Side-chain swaps in a minibinder against a YecA family protein

The starting design was a 67-residue minibinder with three helices, the first and third of which lay against a YecA family protein from a Gammaproteobacteria bacterium.

Target sequence: MQNFEQLDEMLIATGAGFRASECHGFLCALVCGNGQVQEEKIREYFLLDSDEIVNPDECFNQLKVLAEDIEAKMYSSDLDLELLLADEDDALAERSRSLAEWCQGFMSGLGLSGVKDEQIPAESQELIGDFYKIANLDAHDEGNKEDSEQGKDFALMELIEYVRMGTIYIFEDLQGNPENCQPEVLH

Starting design: MYFDEEIFKLMARGMRVKRRGGNLQAFIEFMREEGYDLTEEEAEEALEEFQRLIEEYFEYVRRRFFR

The two are predicted to dock like this:
Amino acid sequence: MQNFEQLDEMLIATGAGFRASECHGFLCALVCGNGQVQEEKIREYFLLDSDEIVNPDECFNQLKVLAEDIEAKMYSSDLDLELLLADEDDALAERSRSLAEWCQGFMSGLGLSGVKDEQIPAESQELIGDFYKIANLDAHDEGNKEDSEQGKDFALMELIEYVRMGTIYIFEDLQGNPENCQPEVLH
Amino acid sequence: MYFDEEIFKLMARGMRVKRRGGNLQAFIEFMREEGYDLTEEEAEEALEEFQRLIEEYFEYVRRRFFR
């Protein structure tokens, strides 16, 4: 799998207006909703209006590699998907921001996938609503908890695991049911 | 409430096998490969318990962070 720092630094260096965690969340949502990542949606969301991106073909190729890895882990791996987030050694605010960015990407990707709310089972709708709340968190608006730094770190790890397991659950809800996984566009 | 990631993965993998294989026997064979010999009754109970535990995990986290 791609290293967070390497991808994120490349995106910054190219002048992209998006970061590595947002890309990962977006692509995960496409796999959940469409069963695969269609290349046109990478271009549509990330590259279409980005005249400033240096080496857009390289950016596109890196996102394709990431998408292929996500697909492999969603389908053939026994649920070993890991969220592409700031490292555990990074400051708590950076790690929290990367999770919020991941969820922002997920919400955008799910919207672009075209899956309608009516098609989403109730538990997955609850999870998506929680992802939306995380996507709207501001690192500066963190509540004043008198938790130690270690207590805050543990809470973030629990939330990261919640999002990871929730994503796998949403994928299974949308693609794992033969009645819902209809390849009408494939002949 | 703390949730063991390995147990969650086992539960989710087992439920996927049941859904995609379309029958209880596929789940039983999966569980045997993971080291668990289950009767049909035990397999049905395990699937129900897996679903309940997964939903309890989500609700536990949801109460702590979103309600």
């Amino acid at each position: 799998m791609q290293n967070f720092e390497q991808l994120d630094e490349m995106l910054i260096a190219t002048g992209a207006g998006f970061r590595a965690s947002e890309c990962h969340g977006f692509l995960c949502a496409l796999v959940c909703g469409n069963g695969q990542v269609q290349e046109e949606k990478i271009r549509e969301y990330f590259l279409l209006d980005s005249d400033e991106i240096v080496n857009p073909d390289e950016c596109f190729n890196q996102l394709k590699v990431l998408a292929e890895d996500i697909e492999a882990k969603m389908y053939s791996s026994d649920l070993d998907l890991e969220l592409l987030l700031a490292d555990e050694d990074d400051a708590l605010a950076e790690r929290s921001r990367s999770l919020a960015e991941w969820c922002q990407g997920f919400m955008s990707g799910l919207g672009l996938s075209g899956v309608k709310d009516e098609q989403i089972p109730a538990e997955s709708q609850e999870l998506i609503g929680d992802f939306y709340k995380i996507a709207n968190l501001d690192a500066h608006d963190e509540g004043n908890k008198e938790d130690s730094e270690q207590g805050k770190d543990f809470a973030l790890m629990e939330l990261i695991e919640y999002v990871r397991m929730g994503t796998i659950y949403i994928f299974e809800d949308l693609q794992g049911n033969p009645e819902n996984c209809q390849p009408e566009v494939l002949h | 409430m703390y949730f063991d990631e390995e147990i969650f993965k086992l539960m989710a993998r087992g439920m996927r096998v049941k859904r995609r294989g379309g029958n209880l026997q596929a789940f039983i064979e999966f569980m045997r490969e993971e080291g668990y010999d289950l009767t049909e009754e035990e397999a049905e109970e395990a699937l129900e318990e897996f679903q309940r535990l997964i939903e309890e995990y989500f609700e536990y986290v949801r109460r702590r962070f979103f309600r």

On binder helix 1, R13 rested on target loop residues D78 and L79, while R16 and R19 reached the acidic pair E172 and D173. On helix 3, F58 sat among target L127, Y162, M165 and Y169, and R62 formed salt bridges with target E123, E126 and D130. Binder F65 and F66 covered the area around target L159.

Nothing here was measured: the structures were predicted, and each outcome came from comparing how their interfaces scored. Each mutant was built on the baseline, meaning the best design up to that point.

The first mutant swapped R to H at position 20 and G to Q at position 21, and it ranked better, becoming the baseline. On helix 1, R20 had only grazed the target, whereas H20 hydrogen-bonded to target E172. Position 21 made no lasting contact either way. The new bond may have helped, but the swaps were not tested apart.

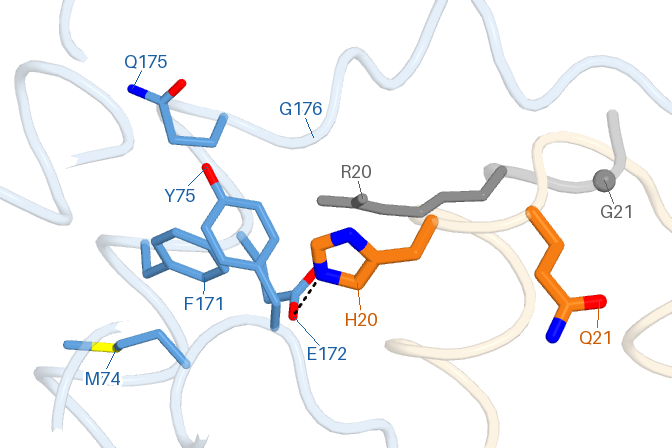
R to H at position 20 and G to Q at position 21 near target Y75 and E172, with old side chains gray, new ones orange and target residues blue. Here and below, any dashes link polar atoms that lie close in one sampled model; some don't hold up in repeat predictions, and the text doesn't count them.

Swapping H to R at position 20 and Q to E at position 51 ranked worse. Binder H20 had hydrogen-bonded to target E172, and Q51 on helix 3 to target Y169. Both bonding groups were replaced, but the mutant could not be placed reliably, so its new contacts were unknown.

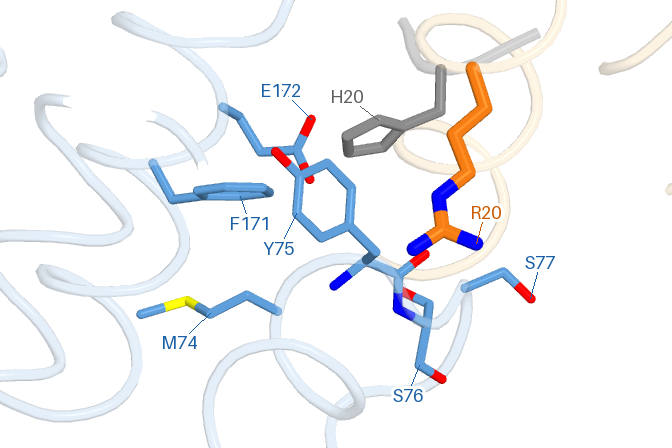
H to R at position 20, laid onto the earlier pose, near target Y75 and E172.

With Y to M at position 2, L to F at position 24 and R to Q at position 62, predicted binding was greatly reduced. No dependable pose emerged. Of the old residues, only R62 had steadily engaged the target, pairing with three acidic side chains and hydrogen-bonding to Y162. Neutral glutamine cannot form salt bridges, making that swap the likeliest cause.

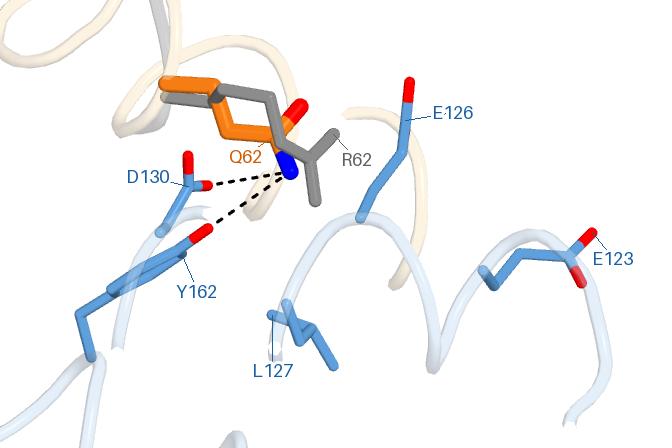
R to Q at position 62 near target E123, E126, D130 and Y162.

The calculation disfavored the combination of N to R at position 23, E to L at position 40 and Q to M at position 51. The first two sites stayed off the interface. Methionine lacks glutamine's amide and merely brushed target Y169, giving up the hydrogen bond. The binder also shifted, and its R13 lost hold of target D78 and L79.

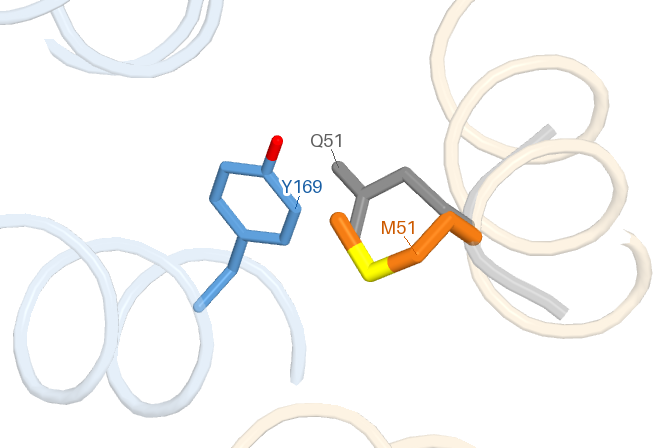
Q to M at position 51 beside target Y169.

A mutant with E to D at position 44 and E to P at position 55 was inferior by the score. Both sites lay in helix 3, where only E55 had a steady contact, a hydrogen bond to target Y169. Proline cannot offer that bond and tends to break helices, which may explain why the pose became uncertain.

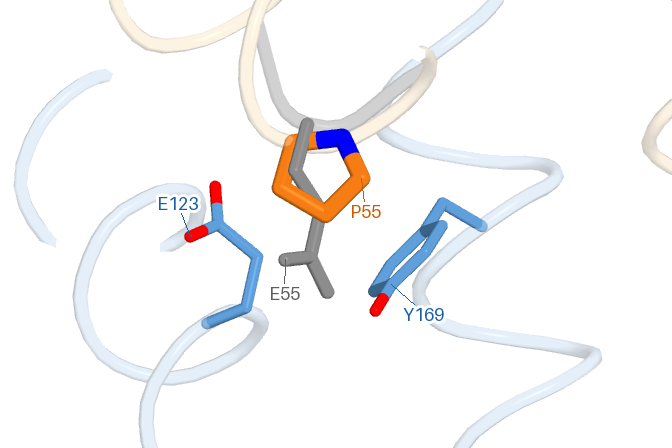
E to P at position 55 near target E123 and Y169.

Pairing K to A at position 18 with Q to E at position 51 ranked worse. Position 18 had no steady partner, while E51 lost the hydrogen bond to target Y169. The pose shifted, separating binder A12 and R13 from target L79 and D78, respectively. Every mutant replacing Q51 had fallen behind, suggesting that a neutral amide suited this spot, though none changed it alone.

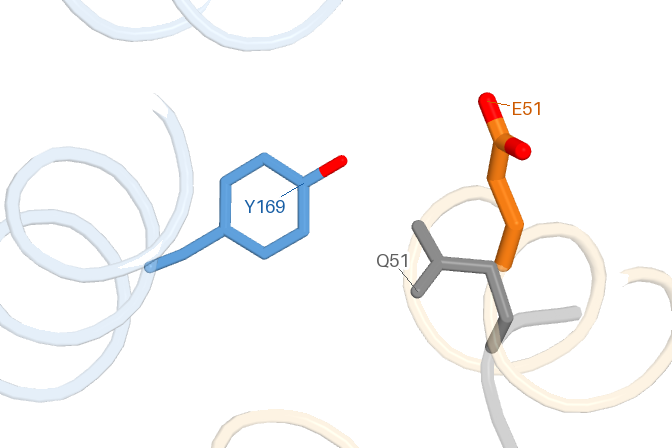
Q to E at position 51 beside target Y169.

After swaps of Y to F at position 2 and A to L at position 12, predicted binding was essentially unchanged, and the baseline stayed. On helix 1, the larger leucine kept alanine's contact with target L79 and also reached I168. However, binder R13 lost its salt bridge to target D78 and H20 its bond to target E172, so gains and losses may have cancelled.

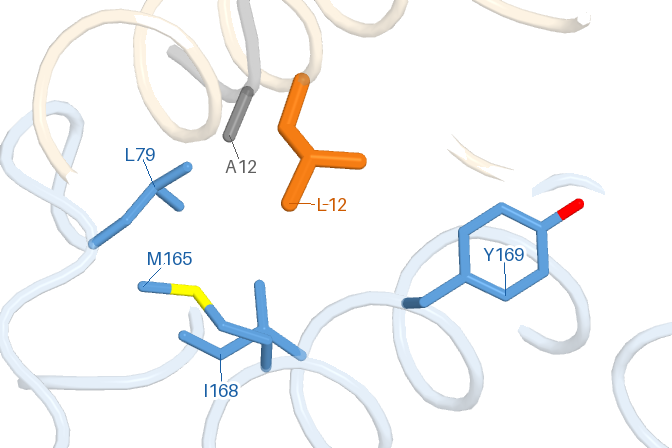
A to L at position 12 near target L79 and I168.

Swapping R to L at position 16, E to L at position 55 and F to Y at position 65 gave a mutant that was superior by the score, and all three were carried forward. Binder R16 had bonded to the target backbone at M74, S76 and D78 and formed a salt bridge with E172. Leucine instead nestled against target S77, L79 and E172. On helix 3, position 55 traded its hydrogen bond to target Y169 for packing against E123. Binder Y65 kept the ring's contacts with target A155, E158 and L159 and added a hydrogen bond to E158, as its hydroxyl allows. No single swap could be credited.

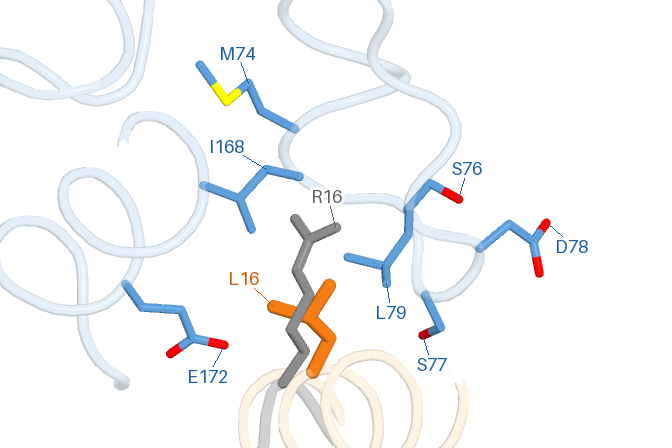
R to L at position 16 near target S77, L79 and E172.

The mutant with K to E at position 9 and H to R at position 20 was favored by the calculation and became the baseline. Binder K9 had sat close to the like charge of target R164, and glutamate removed that repulsion while still touching target L79. Binder R20 kept histidine's packing and backbone bond at target Y75, adding a backbone bond to M74 and a salt bridge with E172. Earlier comparisons had gone against designs with R20. Perhaps removing binder R16 had freed target E172 for it, though the accompanying swaps also differed.

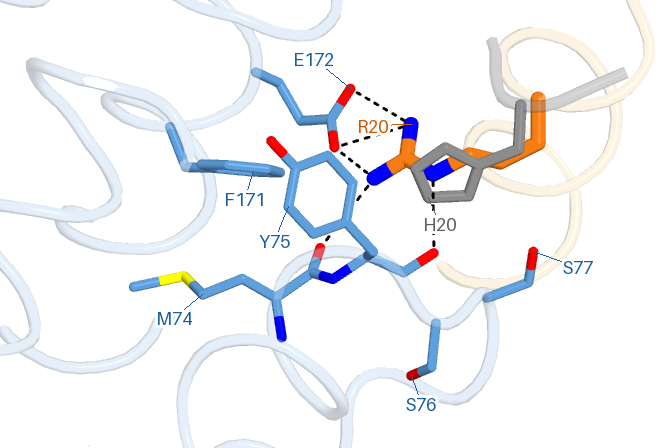
H to R at position 20 near target M74, Y75 and E172.

Changing F to L at position 58 and V to A at position 61 ranked far worse. Binder F58 had spanned target E123, L127, Y162, M165, G166 and Y169, with V61 also leaning on target Y162. Both replacements were hydrophobic but smaller, so they probably underfilled this patch, although there was no trustworthy pose to confirm it.

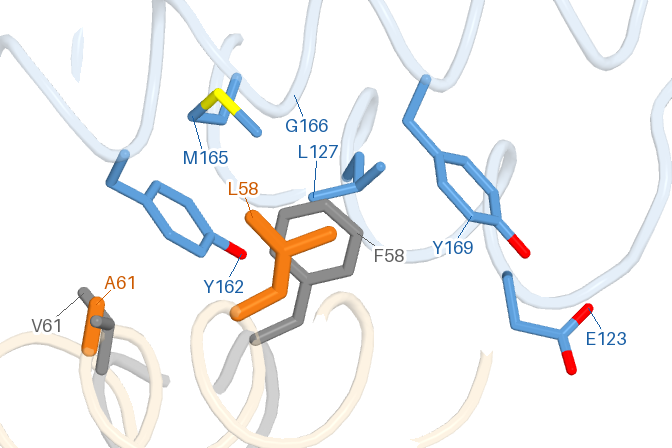
F to L at position 58 and V to A at position 61 near target L127, Y162, M165 and Y169.

With L to V at position 55 and V to F at position 61, the design was strongly disfavored by the calculation. The shorter V55 hardly reached target E123. Binder F61 extended beyond target Y162 to E158 and L159, but binder Y65 lost its own contact with L159. The new ring may have crowded its neighbor, and valine is also a poorer helix former than leucine.

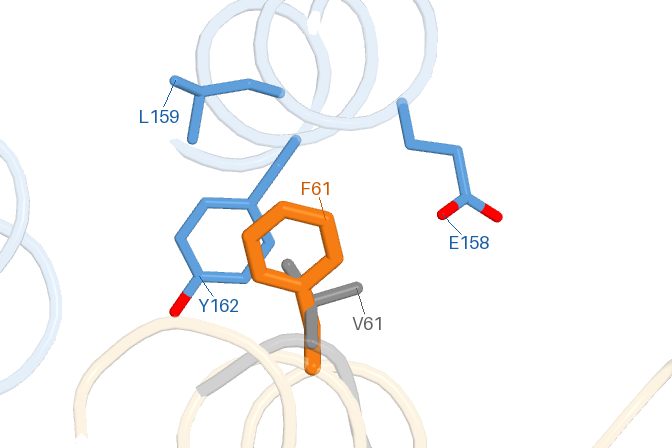
V to F at position 61 near target E158, L159 and Y162.

Swaps of A to V at position 12 and Y to H at position 57 sharply reduced predicted binding. Binder V12 kept its contact with target L79 and added M165. On helix 3, Y57 had lain against target M165 and bonded to the backbone of Y162, whereas H57 held no steady contact. Histidine was probably too short to do tyrosine's job.

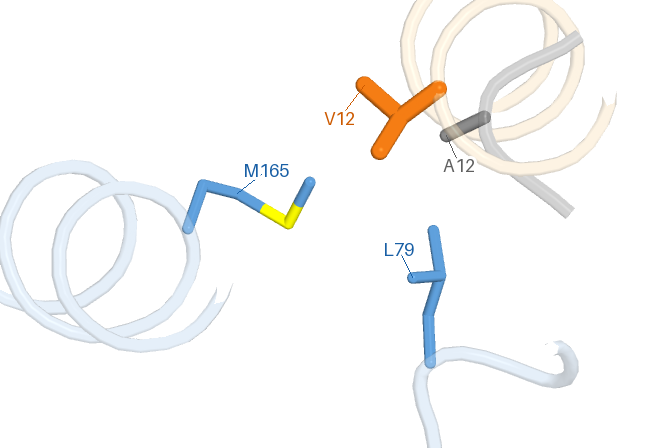
A to V at position 12 near target L79 and M165.

A mutant carrying R to Y at position 19, F to K at position 58 and Y to N at position 65 was far inferior by the score. Its placement was unreliable. The swaps removed the arginine paired with target E172, put a charge where F58 had met a largely hydrophobic surface, and took away the ring over target A155, E158 and L159. Any of these could have hurt.

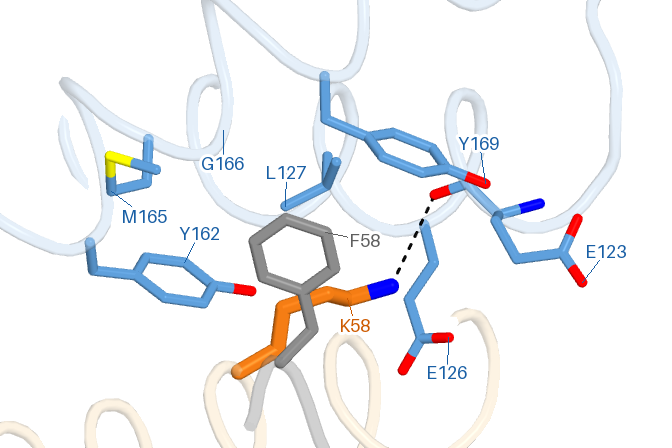
F to K at position 58 near target L127, Y162 and M165.

Combining Y to P at position 2 with V to R at position 17 improved predicted binding, and both swaps joined the baseline. Position 2, in a loop, had no stable contact before or after. On helix 1, V17 had only skimmed target S77, but arginine lay against it, bonded to its backbone and formed a salt bridge with D78. That added reach and charge plausibly explained the gain.

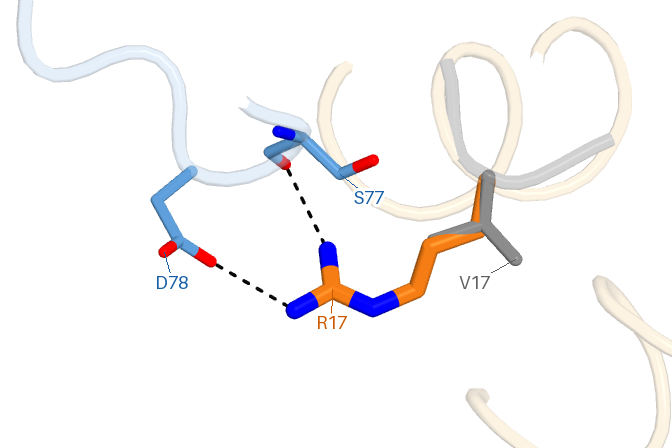
V to R at position 17 near target S77 and D78.

Swapping F to Q at position 58 and R to L at position 62 ranked far worse. The mutant had no convincing pose. A polar amide replaced the ring beside target L127 and M165, and a hydrocarbon replaced the charge facing target E123, E126 and D130, so both patches were probably mismatched.

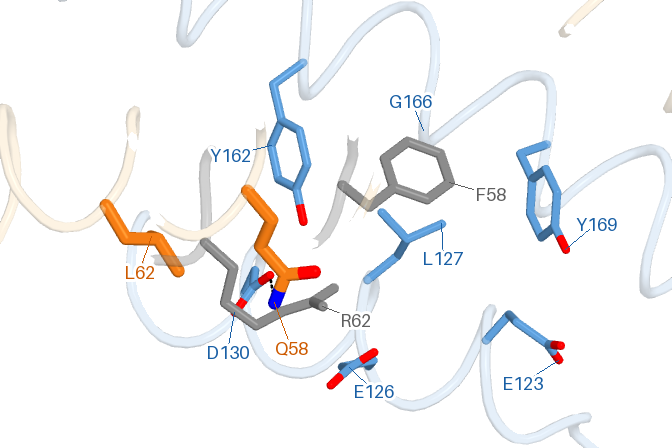
F to Q at position 58 and R to L at position 62 near target E123, E126, L127, D130 and Y162.

Together, L to R at position 16, F to W at position 58 and F to R at position 66 were heavily disfavored by the calculation. The new contacts could not be established. Binder R16 had been compatible with earlier poses, which pointed toward the other swaps. Tryptophan may have been too bulky at 58, and arginine may have been a poor substitute for F66 against target K133, I134, L159 and Y162.

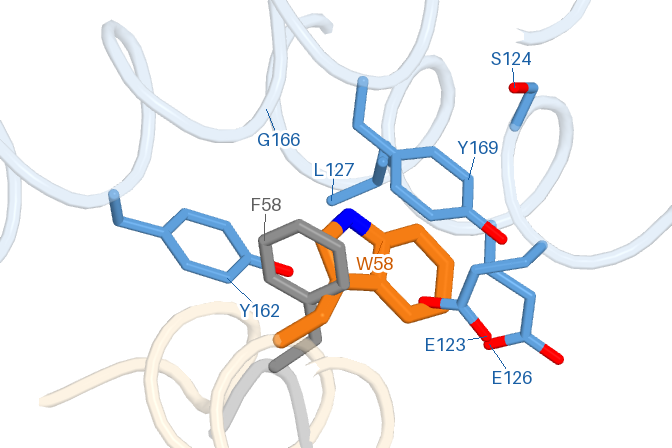
F to W at position 58, laid onto the earlier pose, near target L127, Y162 and Y169.

The swaps K to M at position 18 and V to I at position 61 left predicted binding about the same and were not kept. Position 18 remained without a partner. Isoleucine retained valine's contact with target Y162 and added E158, suggesting room for slightly more bulk but no clear benefit.

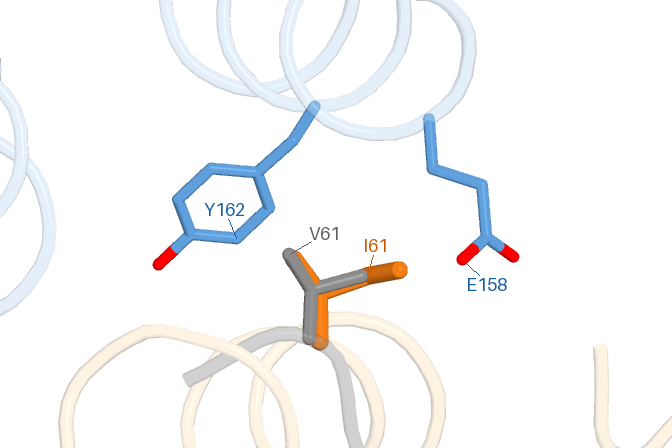
V to I at position 61 near target E158 and Y162.

The best design overall was the baseline that gained P2 and R17, and it also differed from the start at E9, L16, Q21, L55 and Y65. It ranked far better than the starting design, with a confidently predicted interface.

Final design: MPFDEEIFELMARGMLRKRRQGNLQAFIEFMREEGYDLTEEEAEEALEEFQRLILEYFEYVRRRYFR

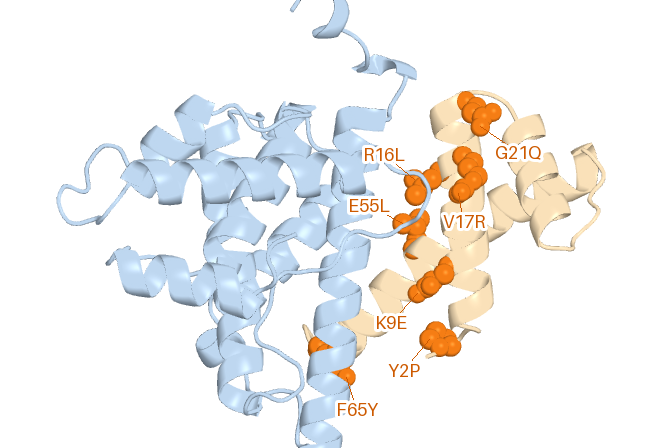
The whole final complex, with the target pale blue, the binder pale orange and side chains that differ from the start as orange spheres.

Since every mutant combined swaps, the lessons for individual positions were inferences. On helix 3 and the tail after it, the predictions favored phenylalanines at 58 and 66 around target Y162, tyrosines that both packed and hydrogen-bonded at 57 and 65, and arginine at 62 facing target E123, E126 and D130. Valine or isoleucine suited binder position 61, alongside glutamine at 51 and leucine at 55. On helix 1, they favored leucine at 16 against target L79, glutamate at 9 opposite target R164, and arginines at 17, 19 and 20 to reach target D78, E172 and the nearby backbone. They disfavored designs that resized F58 or made it polar, removed the charge at 62, shortened Y57, put alanine or phenylalanine at 61, or placed proline within helix 3.